# Mutants of an antibody Fv against UPF0223 protein FD02_GL001013

The target was UPF0223 protein FD02_GL001013, from Lactobacillales.

Target sequence: MKPNYQYPLEPDWSTADMVAVTTFYSLVEDAYEKGVDRDNFLAAYRAFKQVVPDQMTEKRLGREFEQVSGYSLYHVVKAARAGAGQRIRLGGVRHD

Starting Fv, with heavy chain (HC) and light chain (LC) each numbered sequentially: VH: EVQLVQSGAEVKKPGESLKISCKGSGYINLDDATGWVRQMPGKGLEWMGLIIMLVNLKEYSPSFQGQVTISADKSITTAYLQWSSLKASDTAMYYCARTDDDVDHGFGSWGQGTLVTVSS VL: DIVMTQTPLSSPVTLGQPASISCRSSQSLVNTLGIQALSWLQQRPGQPPRLLIYEASNRASGVPDRFSGSGAGTDFTLKISRVEAEDVGVYYCMQMVKGPFTFGGGTKVEIK

Co-folded model of the target and the binder:
């Protein structure tokens, strides 16, 4: 099911760019809600970084996403990079 | 700079329980991983598992799954490694190590080690 | 599990001469992000391990430039361009591509 809030998107992105970014956001949500495959998550993150290569823009979008969703894309990315497991499930507790 | 200080050496008998600690100080990012590594006397390094304290994500090597418990208290930036029933074969040096923000795919900080001796 | 094989097991070296340590993995160490998730550690006698190289070729902070890492895929090399007395110890490669994380068996560098 799609969330009941709007994802932070830039109006000048192509359709393909918007698909890449919204796919990534949905996997961030999955990491908190039901778990996500680590390699699928990292692939989506890599695709997201092709659209958003600039670190400052990534951080801004991350703050906006956390404001609407309560989920931190940064913490999921760190867990995927630092962890060893096939599945990432963030404790079932949203990050404060 | 991150510093990892481990609890002191332990001398135990088989069947006893043990919990050793790894306290981080300095600038500690709670979403970095803290791993545990075993080094048996005269042998190489073995990865036991890790914890990401912020989200309580725990991952074990299959060789150590069910043999030890990894835990943490994030309020004092401390990770733990625990045995419910030690064996003589648990005699080893145990290191904790952490990833950091600038070093992806590497353990940039290491504790001094905790020597555990288990003998009759 | 990814098996990491180091050669040689022992590397006696004359002071000031180069040393070269090989690490081979049973499968590619290129992760989903395209990063070579291979590190090199140094363990001096009686000391904890110390990170030398991460992501195959990046020197960790404070590591002298006589240490260099190279390689890709399944074949990696650590080189010490001029061995110094303080370089005596055991060197390990470690992969962080897939759990369980695994180490090579170690290479002892010693002065002959």
């Amino acid at each position: 099911m799609k969330p009941n809030y709007q994802y932070p998107l830039e109006p000048d992105w192509s359709t393909a760019d918007m698909v890449a970014v919204t796919t990534f956001y949905s996997l961030v949500e999955d990491a908190y809600e039901k778990g996500v495959d680590r390699d699928n998550f990292l692939a989506a993150y890599r695709a997201f970084k092709q659209v958003v290569p600039d670190q400052m823009t990534e951080k801004r979008l991350g703050r906006e996403f956390e404001q609407v969703s309560g989920y931190s894309l940064y913490h999921v990315v760190k867990a995927a990079r630092a962890g060893a497991g096939q599945r990432i499930r963030l404790g079932g507790v949203r990050h404060d | 700079e991150v510093q990892l200080v481990q609890s002191g050496a332990e001398v135990k008998k088989p069947g006893e329980s043990l919990k050793i600690s790894c306290k981080g100080s300095g600038y500690i990012n709670l979403d970095d991983a803290t791993g545990w590594v075993r080094q048996m006397p005269g042998k190489g390094l073995e990865w036991m598992g890790l914890i990401i304290m912020l989200v309580n994500l725990k991952e074990y090597s299959p060789s150590f799954q069910g043999q030890v418990t990894i835990s943490a208290d994030k309020s004092i930036t401390t990770a733990y490694l625990q045995w419910s029933s030690l064996k003589a074969s648990d005699t080893a040096m145990y290191y904790c190590a952490r990833t950091d923000d600038d070093v992806d795919h590497g353990f940039g900080s290491w504790g001094q080690g905790t020597l555990v001796t288990v003998s009759s | 599990d990814i098996v990491m094989t180091q050669t040689p097991l022992s590397s006696p070296v004359t002071l000031g001469q180069p040393a070269s340590i090989s690490c081979r993995s049973s499968q590619s160490l290129v992760n989903t992000l395209g990063i070579q998730a291979l590190s090199w550690l140094q363990q001096r006698p009686g000391q904890p391990p110390r990170l030398l190289i991460y992501e195959a070729s990046n020197r960790a902070s404070g590591v002298p430039d006589r240490f260099s890492g190279s390689g890709a895929g399944t074949d990696f090399t650590l080189k010490i361009s001029r061995v110094e007395a303080e370089d005596v110890g055991v060197y390990y490669c470690m992969q962080m591509v897939k759990g369980p994380f695994t180490f090579g068996g170690g290479t002892k560098v010693e002065i002959k």

All structures and changes in binding described here were computed, and none was measured.

1. The predicted binding call for LC L33S was a loss against the starting design, which served as the parent. LC Leu33, in CDR-L1, had rested against target Leu42 and Arg81. With serine there, the Fv could not be placed reliably on the target. A short polar side chain probably could not replace the nonpolar surface that leucine offered to another leucine and to the stalk of an arginine. The parent was kept.

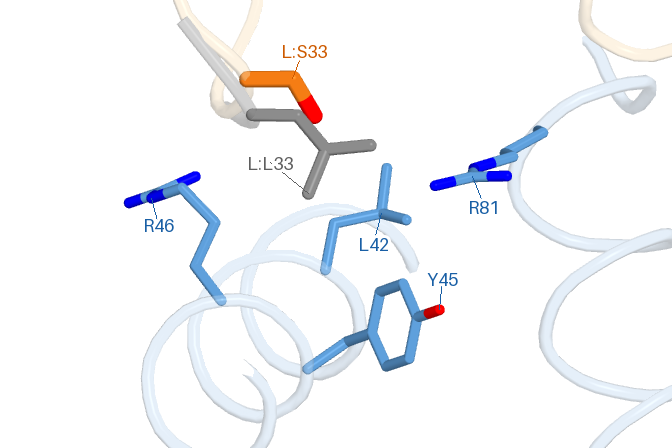
LC L33S, with the old side chain in gray, the new one in orange, and target Leu42, Tyr45, Arg46 and Arg81 in blue. In every panel, a dashed line is a polar contact in that particular model; the discussion ignores those that don't recur across predictions.

2. For HC D104S, the computed verdict was neutral for binding. HC Asp104, in CDR-H3, had lain against target Arg81 and formed a salt bridge with it, whereas serine made no lasting contact. The backbone hydrogen bond between LC Val97 and target Arg38 also disappeared. New contacts may have offset these losses: HC Asp31 hydrogen-bonded to target Tyr74, HC Leu50 met target Gly83, and HC Ile52 met target Ala82. The mutation was not carried forward.

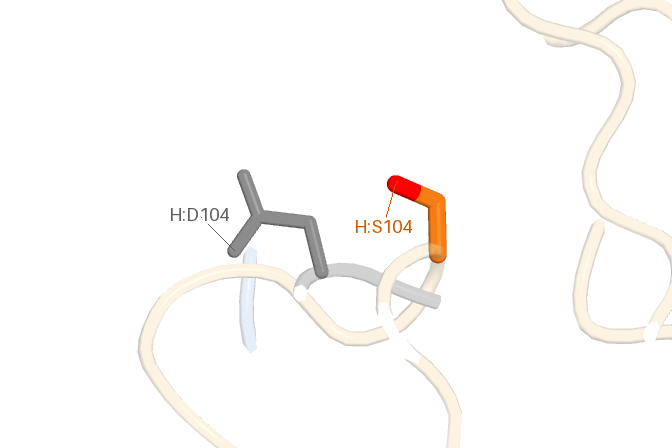
HC D104S, with the parent laid onto the mutant's pose and no target residue near enough to draw.

3. HC V55T came out level with the parent in predicted affinity. Valine and threonine at this CDR-H2 position both touched target Leu90, and HC Leu50 picked up a contact with target Gly83. Threonine has nearly the shape of valine, with a hydroxyl in place of one methyl, which likely let it do the same job. Valine stayed.

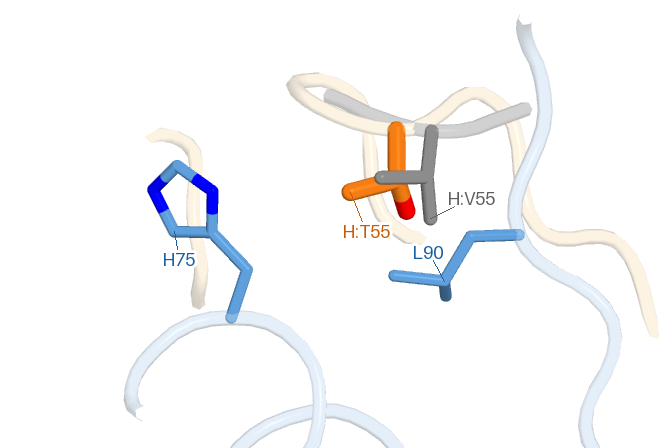
HC V55T beside target His75 and Leu90.

4. Introducing HC A33F brought a decline in predicted binding. HC Ala33, in CDR-H1, had only grazed target Ala82, and the mutant gave no trustworthy model of the complex. A light contact need not mean that there is room to fill, and the phenyl ring may have crowded the target helix or the neighboring antibody loops. The mutation was dropped.

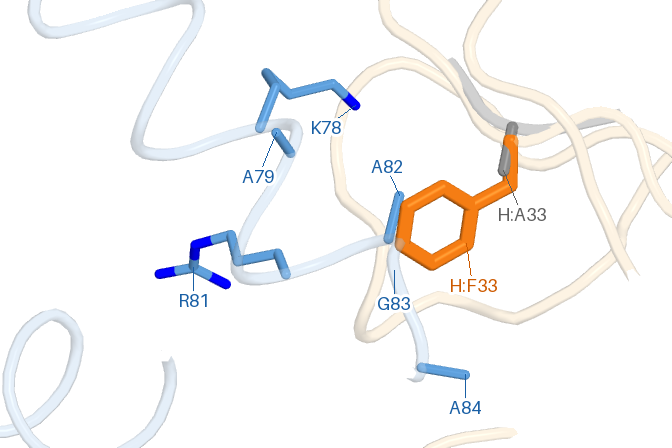
HC A33F laid onto the parent's pose, with target Lys78, Ala79, Arg81, Ala82, Gly83 and Ala84.

5. The modelled effect of LC L33W on binding was detrimental. Where leucine had fitted against target Leu42 and Arg81, tryptophan left the binding mode uncertain. Since both the smaller serine and the larger tryptophan fared worse, this site seemed to suit a medium-sized hydrophobic side chain. Leucine was retained.

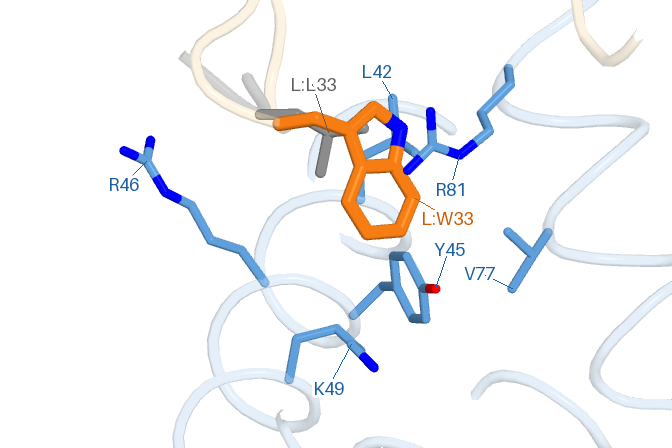
LC L33W laid onto the parent's pose, among target residues including Leu42, Tyr45, Arg46 and Arg81.

6. When introduced into the parent, LC G99F was predicted to impair binding. LC Gly99, in CDR-L3, had made a backbone-to-backbone hydrogen bond with target Ala84, and no dependable pose emerged for the mutant. Such a bond needs the two main chains to approach closely. Phenylalanine may have blocked that approach or disfavored a loop shape that glycine adopts easily. It was not kept.

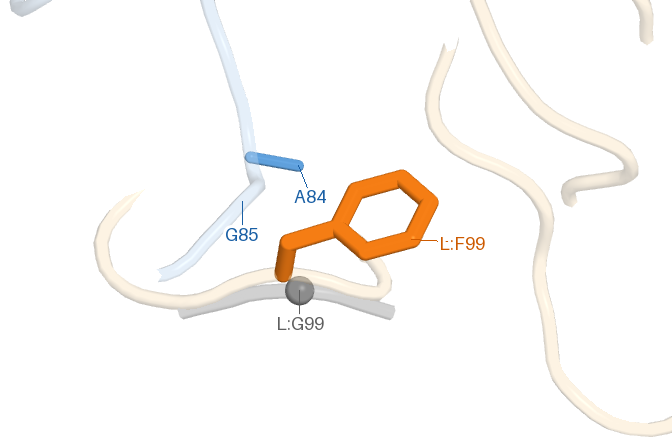
LC G99F laid onto the parent's pose, next to target Ala84 and Gly85.

7. The binding call for HC E59Q was a predicted loss. HC Glu59, in CDR-H2, had lain along target Gly83, Ala84 and Gly85 and hydrogen-bonded to the backbone of the last two. The mutant's position on the target was too uncertain to read contacts from. Glutamine is close to glutamate in size, so the likely difference was the carboxylate, a stronger acceptor for backbone NH groups than a neutral amide. Glutamate stayed.

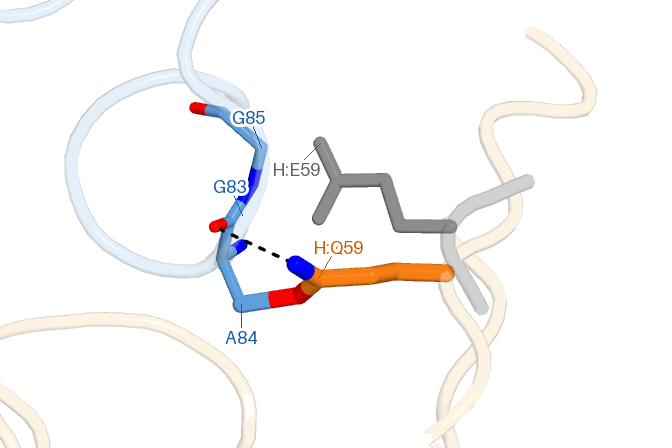
HC E59Q with target Gly83, Ala84 and Gly85.

8. The computed verdict on LC V97I was destabilizing for binding. LC Val97, in CDR-L3, had reached the target only through a backbone hydrogen bond to Arg38, and the isoleucine mutant could not be modelled on the target with confidence. The contacts did not explain why one extra carbon should matter. The parent was unchanged.

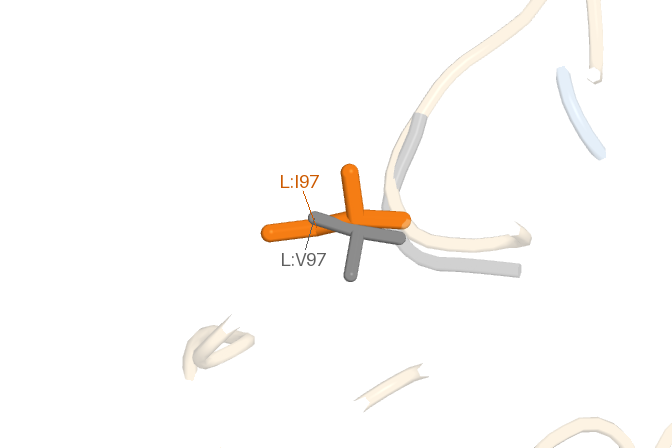
LC V97I, with no target residue close enough to be shown.

9. LC T32E gave a loss in predicted affinity. LC Thr32, in CDR-L1, had hydrogen-bonded to target Asp39, nestled against target Leu42 and Ala43, and used its backbone to bond with target Arg46. No reliable complex was obtained with glutamate. The longer, negatively charged side chain may have fitted poorly against this helix and been repelled by target Asp39. The mutation was set aside.

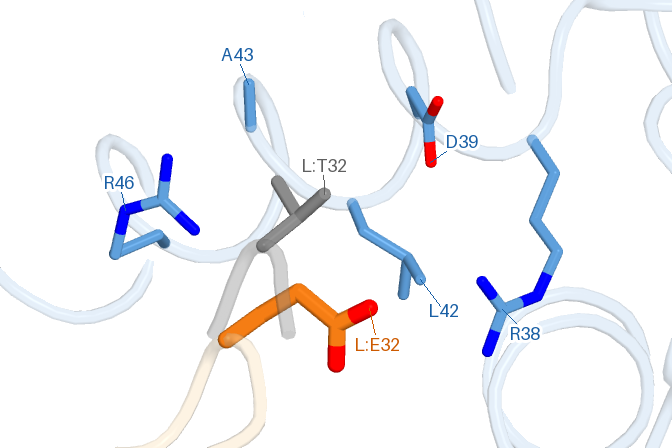
LC T32E with target Arg38, Asp39, Leu42, Ala43 and Arg46.

10. Introducing HC A33I led to a decline in modelled binding. The parent's alanine had just brushed target Ala82, and isoleucine, like phenylalanine before it, left the pose unresolved. With a branched aliphatic group and an aromatic ring both disfavored, lack of space was the simplest inference. Alanine was kept.

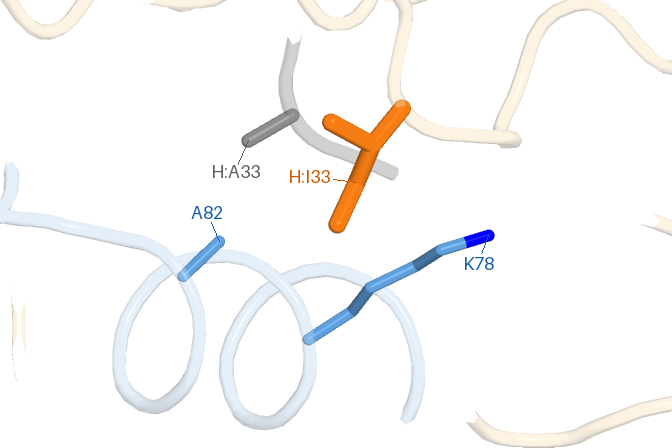
HC A33I near target Lys78 and Ala82.

11. The predicted effect of LC V97W on binding was strongly favorable. Tryptophan preserved the backbone hydrogen bond to target Arg38 and added packing against target Arg38 and Leu42, which valine had lacked. Target Asp39 also changed partners, losing its hydrogen bond with LC Thr32 and gaining a salt bridge with LC Lys98. The broad, flat indole probably covered arginine and leucine surface beyond the reach of valine or isoleucine, so the earlier result with isoleucine had not signalled a size limit. This mutant became the parent.

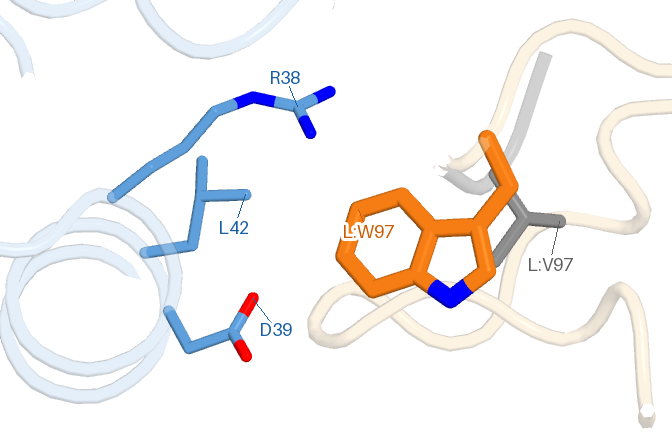
LC V97W with target Arg38, Asp39 and Leu42.

12. When introduced into the new parent, LC F101L impaired predicted binding. Leucine at this CDR-L3 position still touched target Ala84, as phenylalanine had, but the framework residue HC Trp47 lost its own contact with that alanine. The phenyl ring may have helped shape a seat for target Ala84 between the two antibody chains. The mutation was not adopted.

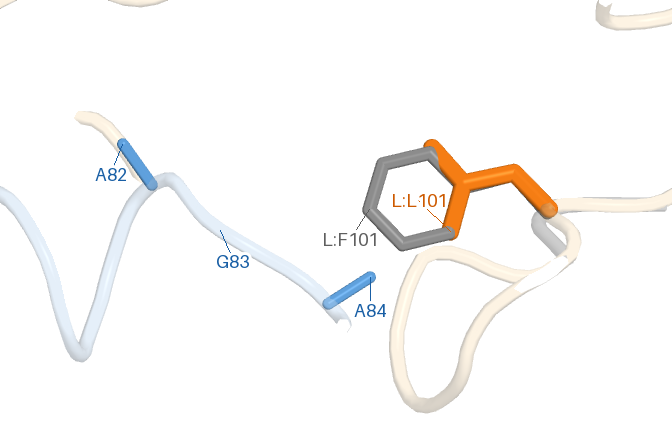
LC F101L with target Ala82, Gly83 and Ala84.

13. The computed binding call for LC F101M was a large loss. Methionine also kept the contact with target Ala84 while HC Trp47 lost it, and a new contact between HC Asp31 and target His75 did not make up the difference. Both replacements thus pointed to a need for the rigid aromatic ring, although the contacts did not show why methionine cost more than leucine. Phenylalanine stayed.

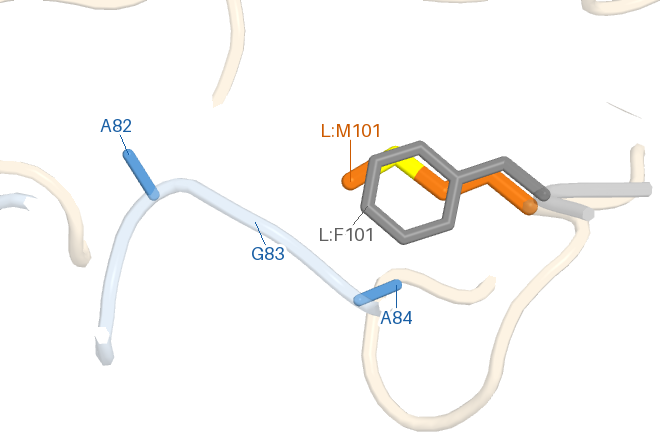
LC F101M beside target Ala82, Gly83 and Ala84.

14. For HC F107Y, the predicted verdict was stabilizing for binding. Neither phenylalanine nor tyrosine at this CDR-H3 position made a persistent contact with the target, and the only contact gained was between HC Leu50 and target Gly83. That contact had also appeared in neutral mutants, so it was a weak explanation alone. The added hydroxyl may have acted indirectly, by steadying the loop or the pairing of the chains. The mutation joined LC V97W in the parent.

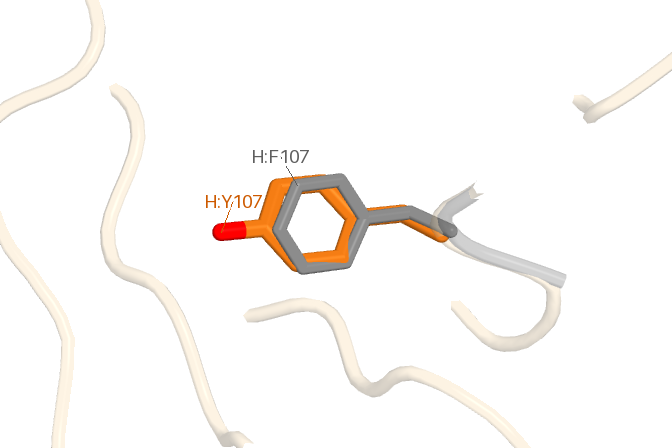
HC F107Y, with no target residue near enough to draw.

15. HC G108A showed parity with the parent in predicted affinity. This CDR-H3 position had no steady hold on the target as either glycine or alanine. Elsewhere in the loop, HC Asp100 gained a backbone hydrogen bond to target Lys78, without a clear benefit. The extra methyl appeared to be tolerated, but it was not carried forward.

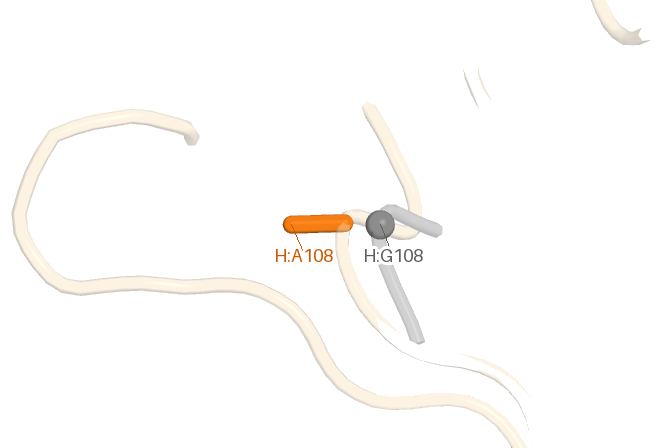
HC G108A, with no target residue close enough to appear.

16. Introducing HC D104I produced no real shift in computed binding. In this parent, HC Asp104 formed salt bridges with target Lys78 and Arg81 and leaned on the latter. Isoleucine gave up the bridges and sat against target Arg81 and Ala82, while HC Asp31 and HC Asp101 each paired with target Lys78. The new packing and the substitute acids plausibly balanced the loss. As with serine, the charge at this position proved dispensable in the models. The parent kept aspartate.

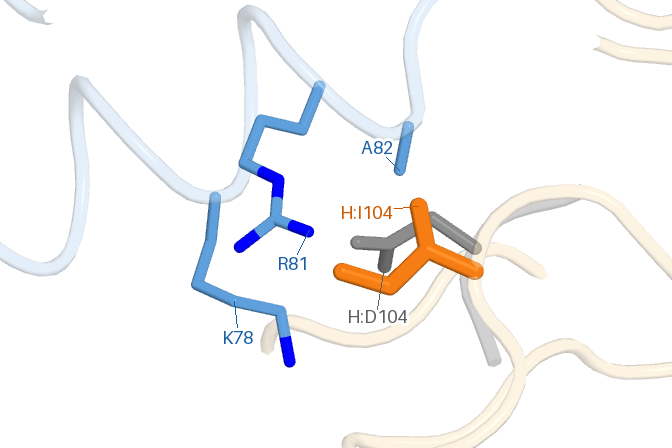
HC D104I with target Lys78, Arg81 and Ala82.

17. The modelled effect of HC D31N on binding was neutral. HC Asp31, in CDR-H1, had touched target Tyr74 and Lys78, and asparagine touched target His75 and Lys78. The aspartate made no salt bridge in this parent, which may be why an uncharged side chain of similar shape served about as well. The mutation was not taken up.

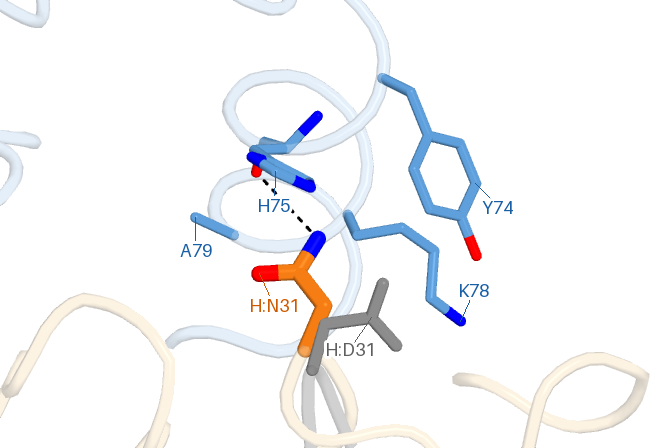
HC D31N with target Tyr74, His75, Lys78 and Ala79.

18. When introduced into the parent, HC L54Q was predicted to improve binding. Glutamine at this CDR-H2 position lay against target His75, just as leucine had. The gains appeared around it: HC Asn29 hydrogen-bonded to target Tyr74, and HC Asp31 and HC Val55 both came into contact with target His75. A flexible polar side chain may have suited the histidine's surroundings better and let CDR-H1 and CDR-H2 settle closer to the helix. The mutation was kept.

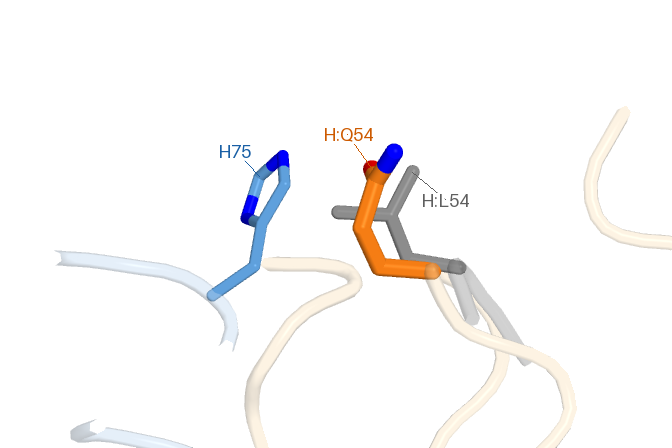
HC L54Q next to target His75.

The best design overall combined LC V97W + HC F107Y + HC L54Q. Its predicted binding was far better than that of the starting Fv, and its interface was modelled with confidence.

Final sequence: VH: EVQLVQSGAEVKKPGESLKISCKGSGYINLDDATGWVRQMPGKGLEWMGLIIMQVNLKEYSPSFQGQVTISADKSITTAYLQWSSLKASDTAMYYCARTDDDVDHGYGSWGQGTLVTVSS VL: DIVMTQTPLSSPVTLGQPASISCRSSQSLVNTLGIQALSWLQQRPGQPPRLLIYEASNRASGVPDRFSGSGAGTDFTLKISRVEAEDVGVYYCMQMWKGPFTFGGGTKVEIK

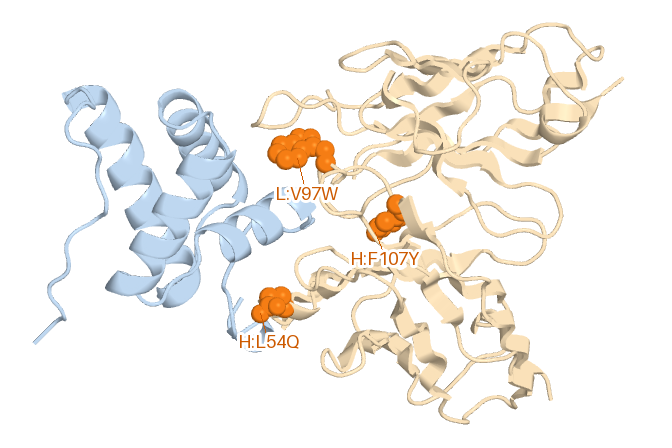
The whole final complex, with the target in pale blue, the Fv in pale orange, and the side chains that differ from the start as orange spheres.

Taken together, the predictions favored a binder that engaged three parts of the target. On the helix bearing target Arg38, Asp39 and Leu42, they favored a broad aromatic side chain at LC 97, where tryptophan gave the largest predicted gain and isoleucine a loss. Beside it, LC Lys98 paired with target Asp39. LC 32 did better as a small, neutral threonine than as glutamate, and LC 33 did better as leucine than as a much smaller or larger residue.

Around target Ala82 and the loop from Gly83 to Gly85, the predictions favored keeping the existing fit: glycine at LC 99 for the backbone hydrogen bond, phenylalanine at LC 101 alongside HC Trp47, a carboxylate at HC 59 and a small side chain at HC 33. The changes to avoid were adding bulk at HC 33 or LC 99, removing the ring at LC 101, and neutralizing HC 59.

Along the helix from target Tyr74 to Arg81, the models were more tolerant. HC Asp32 and HC Asp104 supplied the final salt bridges to target Lys78 and Arg81, but the charge at HC 104 or HC 31 could be removed singly at little predicted cost, and HC 55 accepted valine or threonine. The predictions favored polar glutamine over leucine at HC 54, next to target His75, and tyrosine over phenylalanine at HC 107, outside the direct contact surface.